The binder covers a largely helical surface of a GSKIP domain-containing protein from Boletales, where leucines, aromatic rings and arginines line stretches near both ends of the target sequence.

Target: MSVPHWMSRLYNRVSKGWRPNFQATDNMTSSSSSFYYNELRRALSEQSFGLTRYDVARQYTAHEASAFVTLLEGTTLKVSLNARGYRFDGGQTLESIEGLLQSVSPMYLQKRRDTLFAKLQDLQ

Starting design, a 63-residue minibinder with two helices joined by a loop: MTEIEIMIEFLKAMPKILINMFYKAVELGPSEEQAEAFSYIEELVEMTREGKEEVKALEKAAQ

Here is the predicted structure of the unmutated complex.
Amino acid sequence: MSVPHWMSRLYNRVSKGWRPNFQATDNMTSSSSSFYYNELRRALSEQSFGLTRYDVARQYTAHEASAFVTLLEGTTLKVSLNARGYRFDGGQTLESIEGLLQSVSPMYLQKRRDTLFAKLQDLQ
Amino acid sequence: MTEIEIMIEFLKAMPKILINMFYKAVELGPSEEQAEAFSYIEELVEMTREGKEEVKALEKAAQ
């Protein structure tokens, strides 16, 4: 019987560790001028459990997209996505939306951490 | 030992490994590194959960 695809993926993923050594990123060039817009929209949609709301701006360029994000704390911030990563207006750039949100939203972090711990308990 | 049996033993070990990784990630404090660690752990949790369901199905089919 052949090895199931999911088992091979799990084994390989664990073998690589949590930061695979692929930092020789080609700039993620896209043939679409809407690449950052679509990526920002997708990324924020995955974070809706930890946000009050978000509104991805319909105006974007081939190099940058932006959105207004209202945190669970009630604060509304502007987030931008470009080839360097995610950034709140006036802040530092981070590689992930999760890192950005955790840096400014204790309520987001608490929800994320509690959910992950519950999933871990369900595995036992 | 077959490849399937080896992977099943690996799957049985995963919950303890993931819980240990979770506590180590919590110790990092709020940071981009912690966020990446949580993402990695979450991916492995989902793969492990899917694997447990698959093993259950295989055992039932073998009765």

All structures here are computed, and each change in binding is a model's assessment of the predicted interface, not a measurement. Each candidate mutates the working design, initially the starting sequence, and replaces it only if predicted affinity rises.

## Candidate 1

What does p.Phe22Met/p.Glu36Thr do?

Prediction: Computed binding holds steady. In the binder's first helix, methionine covers the same patch as phenylalanine: target Arg113, Leu116, Phe117 and Leu120. In the second, Thr36 gives up a salt bridge to target Arg19 but also removes a negative charge near target Glu95, effects that may cancel.

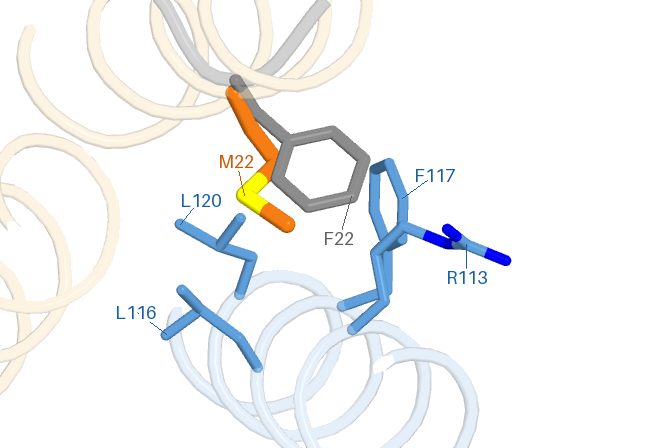
The p.Phe22Met site, with the old side chain gray, the new one orange, and target Arg113, Leu116, Phe117 and Leu120 blue. Here and below, any dashes link polar atoms that lie close in one sampled model; the text goes by what most predictions agree on, which may be fewer bonds.

## Candidate 2

How does p.Phe22Gly fare?

Prediction: Predicted affinity is about the same. Glycine gives up the ring's packing and only grazes target Phe117. Binder Tyr23 and Val26 now lie against that residue, perhaps compensating.

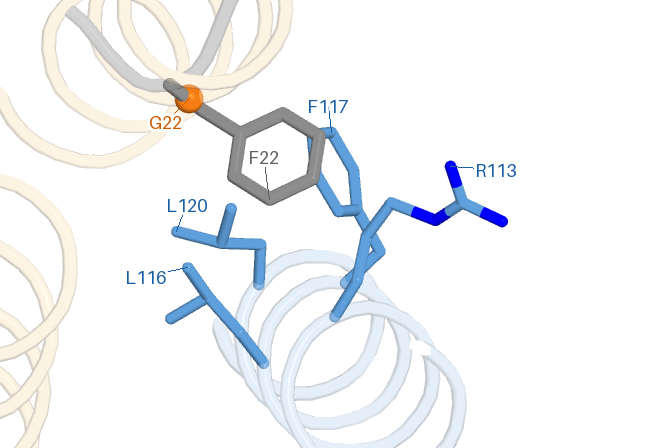
Mutation p.Phe22Gly beside target Arg113, Leu116, Phe117 and Leu120.

## Candidate 3

What follows from p.Ala35Gly/p.Phe38Ser?

Prediction: Predicted affinity falls. In the second helix, Ala35 rests on target Glu98 and makes a backbone hydrogen bond to Arg112, while binder Phe38 nestles among target Leu109, Arg112, Arg113 and Leu116. Both replacements hardly reach the target. Lost packing or glycine's flexibility could be responsible, and neither mutation is tested alone.

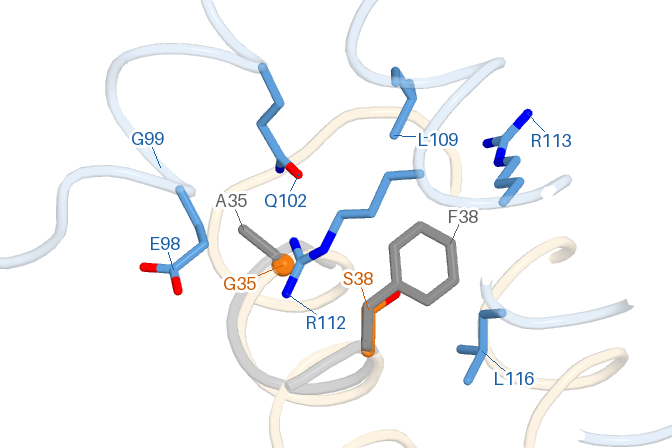
Mutations p.Ala35Gly/p.Phe38Ser with target Glu98, Leu109, Arg112, Arg113 and Leu116.

## Candidate 4

What is the effect of p.Phe22Ile/p.Phe38Leu?

Prediction: Computed binding scarcely moves. Both replacements reach less far than the rings, with Ile22 keeping target Leu116 and Phe117, and Leu38 keeping target Arg112. Neither binder position seems to require an aromatic side chain.

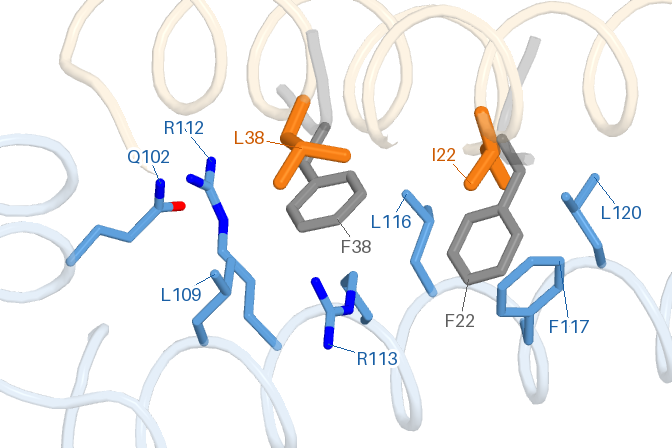
Mutations p.Phe22Ile/p.Phe38Leu among target Leu109, Arg112, Arg113, Leu116, Phe117 and Leu120.

## Candidate 5

How does p.Phe22Val compare?

Prediction: It leaves predicted affinity roughly level. Valine retains target Leu116 and Phe117 but loses Arg113 and Leu120. Binder Tyr23 again meets target Phe117, possibly making up for the smaller side chain.

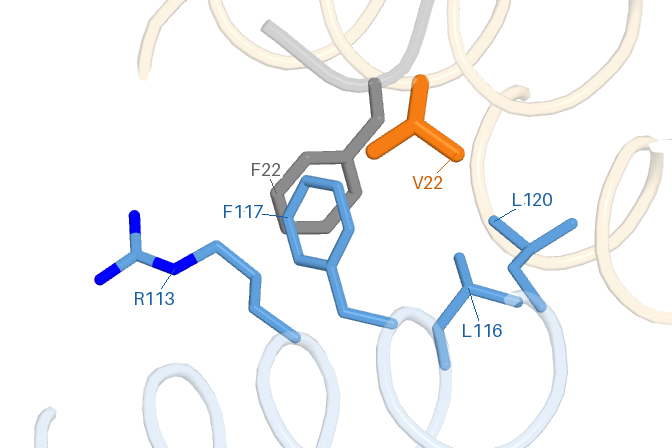
Mutation p.Phe22Val facing target Arg113, Leu116, Phe117 and Leu120.

## Candidate 6

What happens with p.Phe10Met/p.Leu44Arg?

Prediction: Computed binding goes down sharply. In the working design, Phe10 lies against target Leu10, and Leu44 against target Arg13 and Val14. The variant cannot be placed reliably, so its contacts are unknown. A positive charge beside target Arg13 is a plausible cause, though losing the ring may contribute.

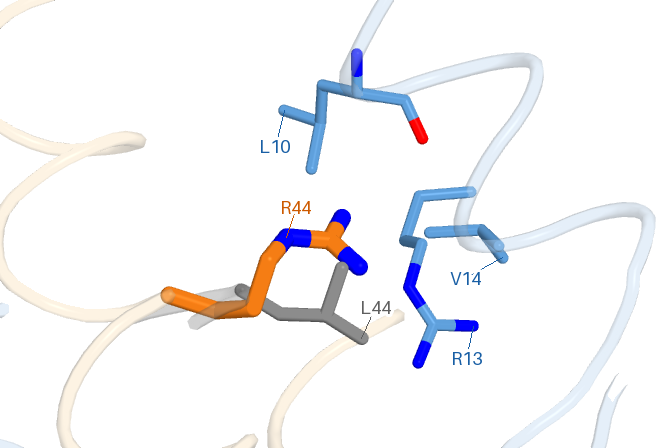
Mutation p.Leu44Arg, overlaid on the earlier pose, with target Leu10, Arg13 and Val14.

## Candidate 7

What does p.Arg49Asp do?

Prediction: Predicted affinity falls steeply. Arg49, in the second helix, only brushes target Leu123, and the variant has no dependable modelled position, so contacts do not explain the result. The reversed charge might repel target Asp122, or aspartate might weaken the binder's helix.

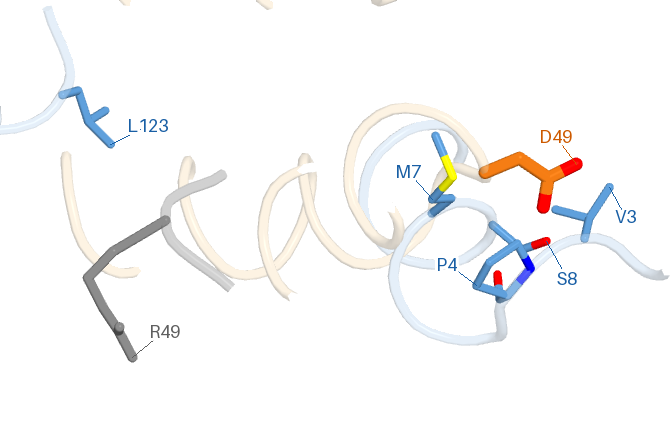
Mutation p.Arg49Asp, overlaid on the earlier pose, with target Val3, Pro4, Met7, Ser8 and Leu123.

## Candidate 8

How does p.Ala35Phe fare?

Prediction: There is a large fall in predicted affinity. The ring keeps alanine's contact with target Glu98 and presses against Gly99 and Arg112, but the backbone hydrogen bond to Arg112 disappears. Farther away, binder Met14 loses target Leu10. The site may be too tight to take a ring without shifting the binder.

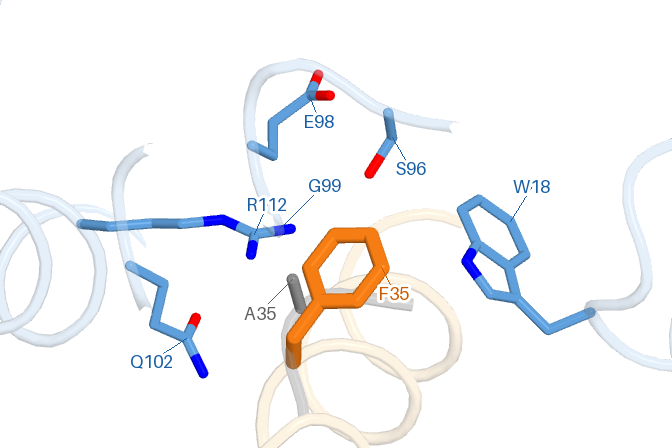
Mutation p.Ala35Phe near target Glu98, Gly99, Gln102 and Arg112.

## Candidate 9

What comes of p.Ile19Val?

Prediction: Computed binding is essentially unchanged. Ile19, in the first helix, contacts target Leu120 and Gln124, whereas the shorter valine just skims Leu120. That packing appears to contribute little.

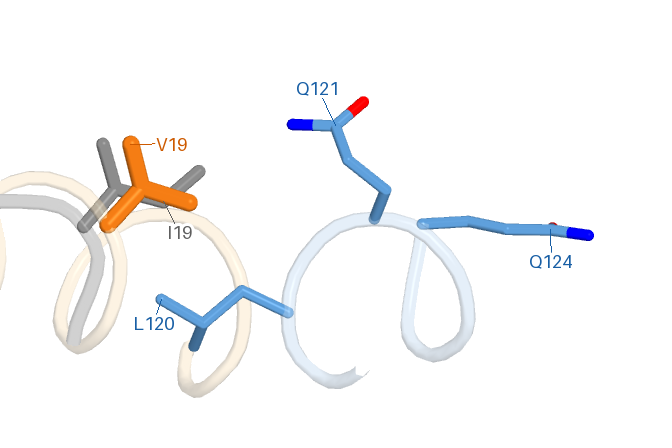
Mutation p.Ile19Val beside target Leu120, Gln121 and Gln124.

## Candidate 10

What is the effect of p.Met7Leu/p.Leu44Glu?

Prediction: The pair sends computed binding far down. Binder Met7 originally rests on target Val3 and Met7, but the variant yields no trustworthy arrangement to compare. As in candidate 6, binder Leu44 becomes charged. Since either charge accompanies a large drop, losing hydrophobic contact with target Arg13 and Val14 is a reasonable suspect, although neither candidate isolates it.

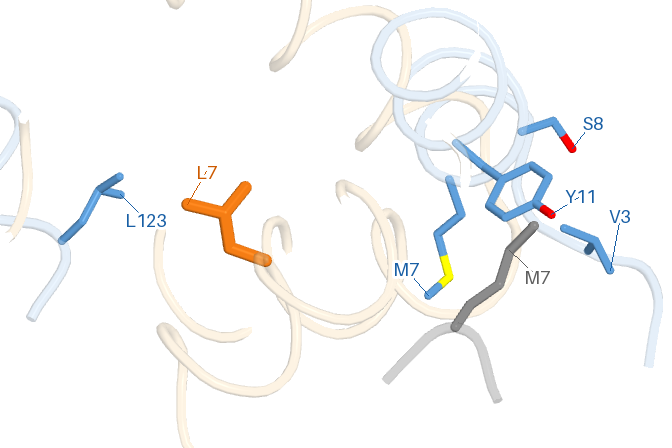
Mutation p.Met7Leu, overlaid on the earlier pose, with target Val3, Met7, Ser8 and Tyr11.

## Candidate 11

How does p.Tyr23Leu/p.Val45Ile compare?

Prediction: Predicted affinity stays about level. Binder position 23 loses its faint contact with target Phe117. Ile45, branched and hydrophobic like valine, preserves the second helix's packing against target Lys119, Leu120 and Leu123.

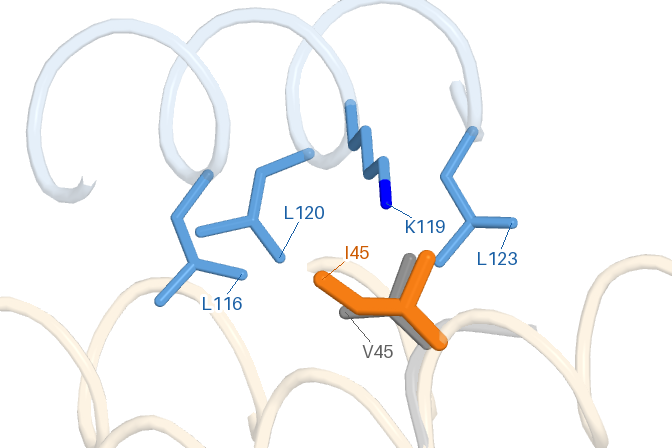
Mutation p.Val45Ile with target Leu116, Lys119, Leu120 and Leu123.

## Candidate 12

What happens with p.Phe38Tyr/p.Gly51Ser?

Prediction: Little changes in computed binding. Tyrosine keeps the ring's contacts with target Leu109, Arg112, Arg113 and Leu116. Binder Ser51 meets target Trp6 more fully than glycine does, while binder Leu11 loses touch with it.

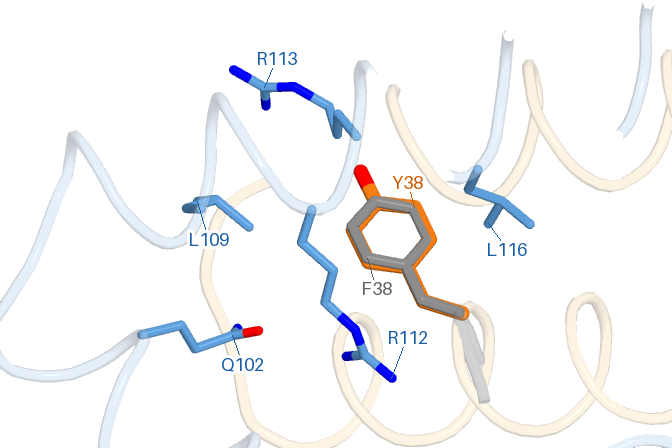
Mutation p.Phe38Tyr among target Leu109, Arg112, Arg113 and Leu116.

## Candidate 13

What follows from p.Met7Gln/p.Glu36Arg?

Prediction: Predicted affinity rises, and both mutations enter the working design. Binder Gln7 leaves target Val3, fits against Pro4, Trp6 and Met7, and hydrogen-bonds to Trp6. Binder Arg36 rests on target Trp18 and exchanges the salt bridge to Arg19 for one to Glu95, turning a likely repulsion into attraction. Either mutation, or both, could supply the gain.

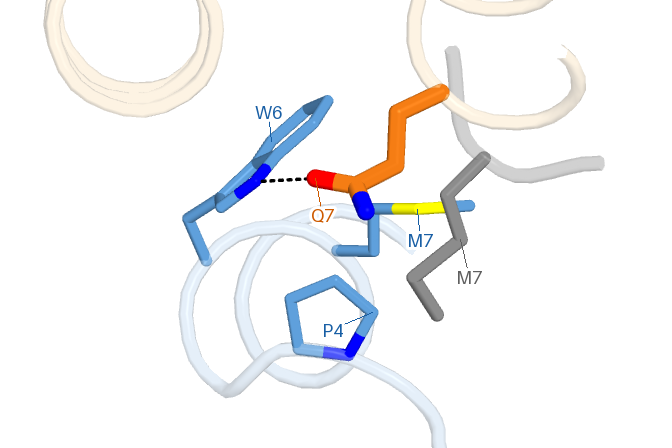
Mutation p.Met7Gln with target Pro4, Trp6 and Met7, the old binder overlaid on the new pose.

## Candidate 14

What does p.Glu50Trp/p.Glu54Ile do?

Prediction: Computed binding remains much the same. Late in the second helix, Trp50 trades a salt bridge with target Arg9 for packing on target Trp6, while Ile54 mostly loses glutamate's contact with that ring. These exchanges may balance.

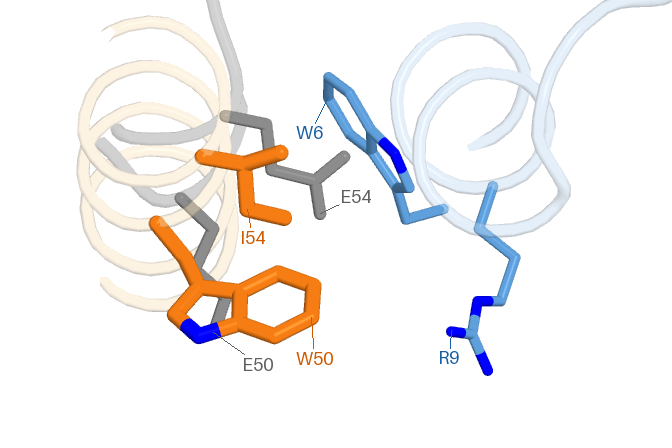
Mutations p.Glu50Trp/p.Glu54Ile beside target Trp6 and Arg9.

## Candidate 15

How does p.Tyr23Lys fare?

Prediction: No clear shift appears in predicted affinity. Tyrosine only grazes target Phe117 and lysine finds no lasting partner, consistent with a position at the rim of the interface.

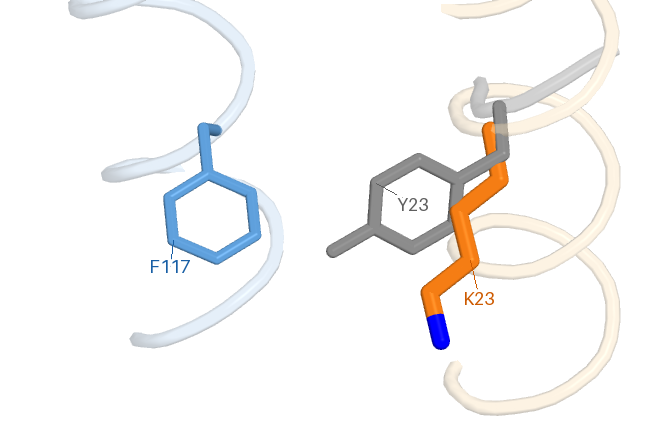
Mutation p.Tyr23Lys near target Phe117.

## Candidate 16

What comes of p.Pro15Val?

Prediction: Computed binding goes up, and the mutation is kept. Valine touches target Leu123 and Gln124 just as proline does, so contacts do not explain the gain. Proline cannot donate a backbone hydrogen bond, and replacing it may steady the binder's first helix.

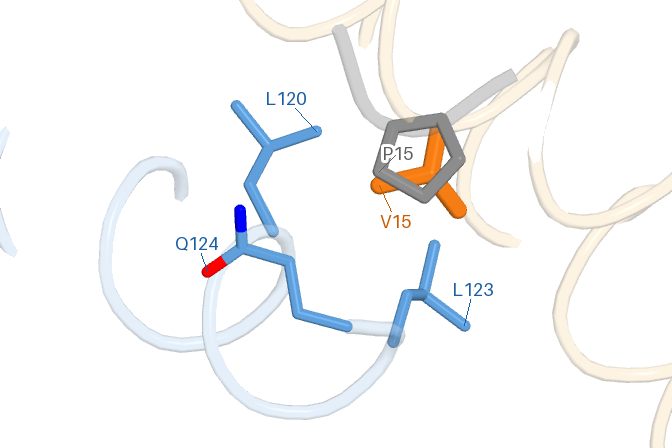
Mutation p.Pro15Val facing target Leu120, Leu123 and Gln124.

## Candidate 17

What is the effect of p.Pro30Gly?

Prediction: Predicted affinity rises, so the working design takes this mutation too. The loop loses proline's contact with target Leu109, but neighbouring binder Ser31 now settles against target Gln102 and Ser103. A more flexible loop may let the start of the second helix sit closer.

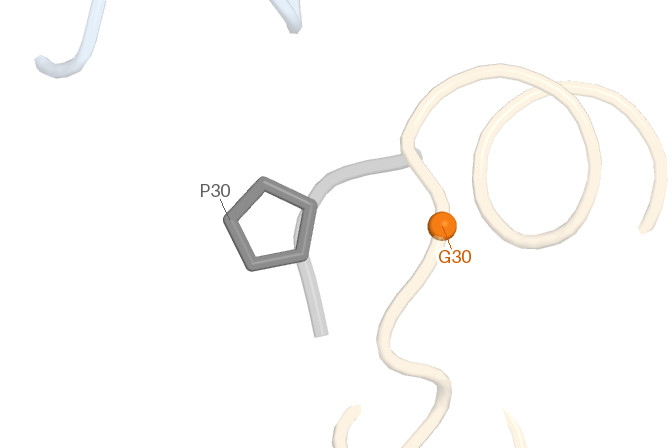
Mutation p.Pro30Gly, the old binder overlaid on the new pose, with no target residue near enough to draw.

## What the target wants

The best design carries p.Met7Gln/p.Pro15Val/p.Pro30Gly/p.Glu36Arg. Its interface is modelled with confidence, and its predicted affinity is far above that of the start.

Final design: MTEIEIQIEFLKAMVKILINMFYKAVELGGSEEQARAFSYIEELVEMTREGKEEVKALEKAAQ

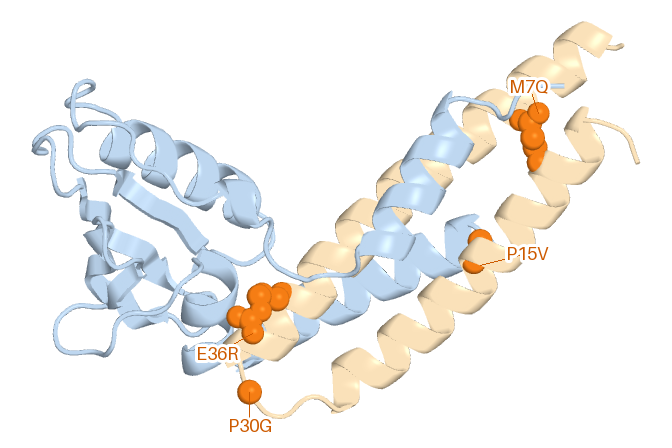
The whole final complex, with the target pale blue, the binder pale orange and side chains that differ from the start as orange spheres.

The predictions favor a hydrophobic binder face spanning both target regions. Binder Phe10, Met14, Tyr40, Leu44 and Met47 cover the stretch from target Trp6 to Trp18, while binder Leu18, Phe38, Ile41 and Val45 follow the leucines from target Leu109 to Leu123. Position 38 accepts phenylalanine, tyrosine or leucine, and alanine is the best option tried at 35. Despite its broad packing, binder position 22 tolerates even glycine, and 19 and 23 are also forgiving.

Around this face, the predictions favor a hydrogen-bonding glutamine at binder position 7 together with an arginine at 36 facing target Glu95. They also prefer valine at 15 and glycine at 30 to proline. They disfavor a bulky ring at 35 and aspartate at 49 and, on the evidence of paired mutations only, a charge at 44 or shrinking 35 and 38 together.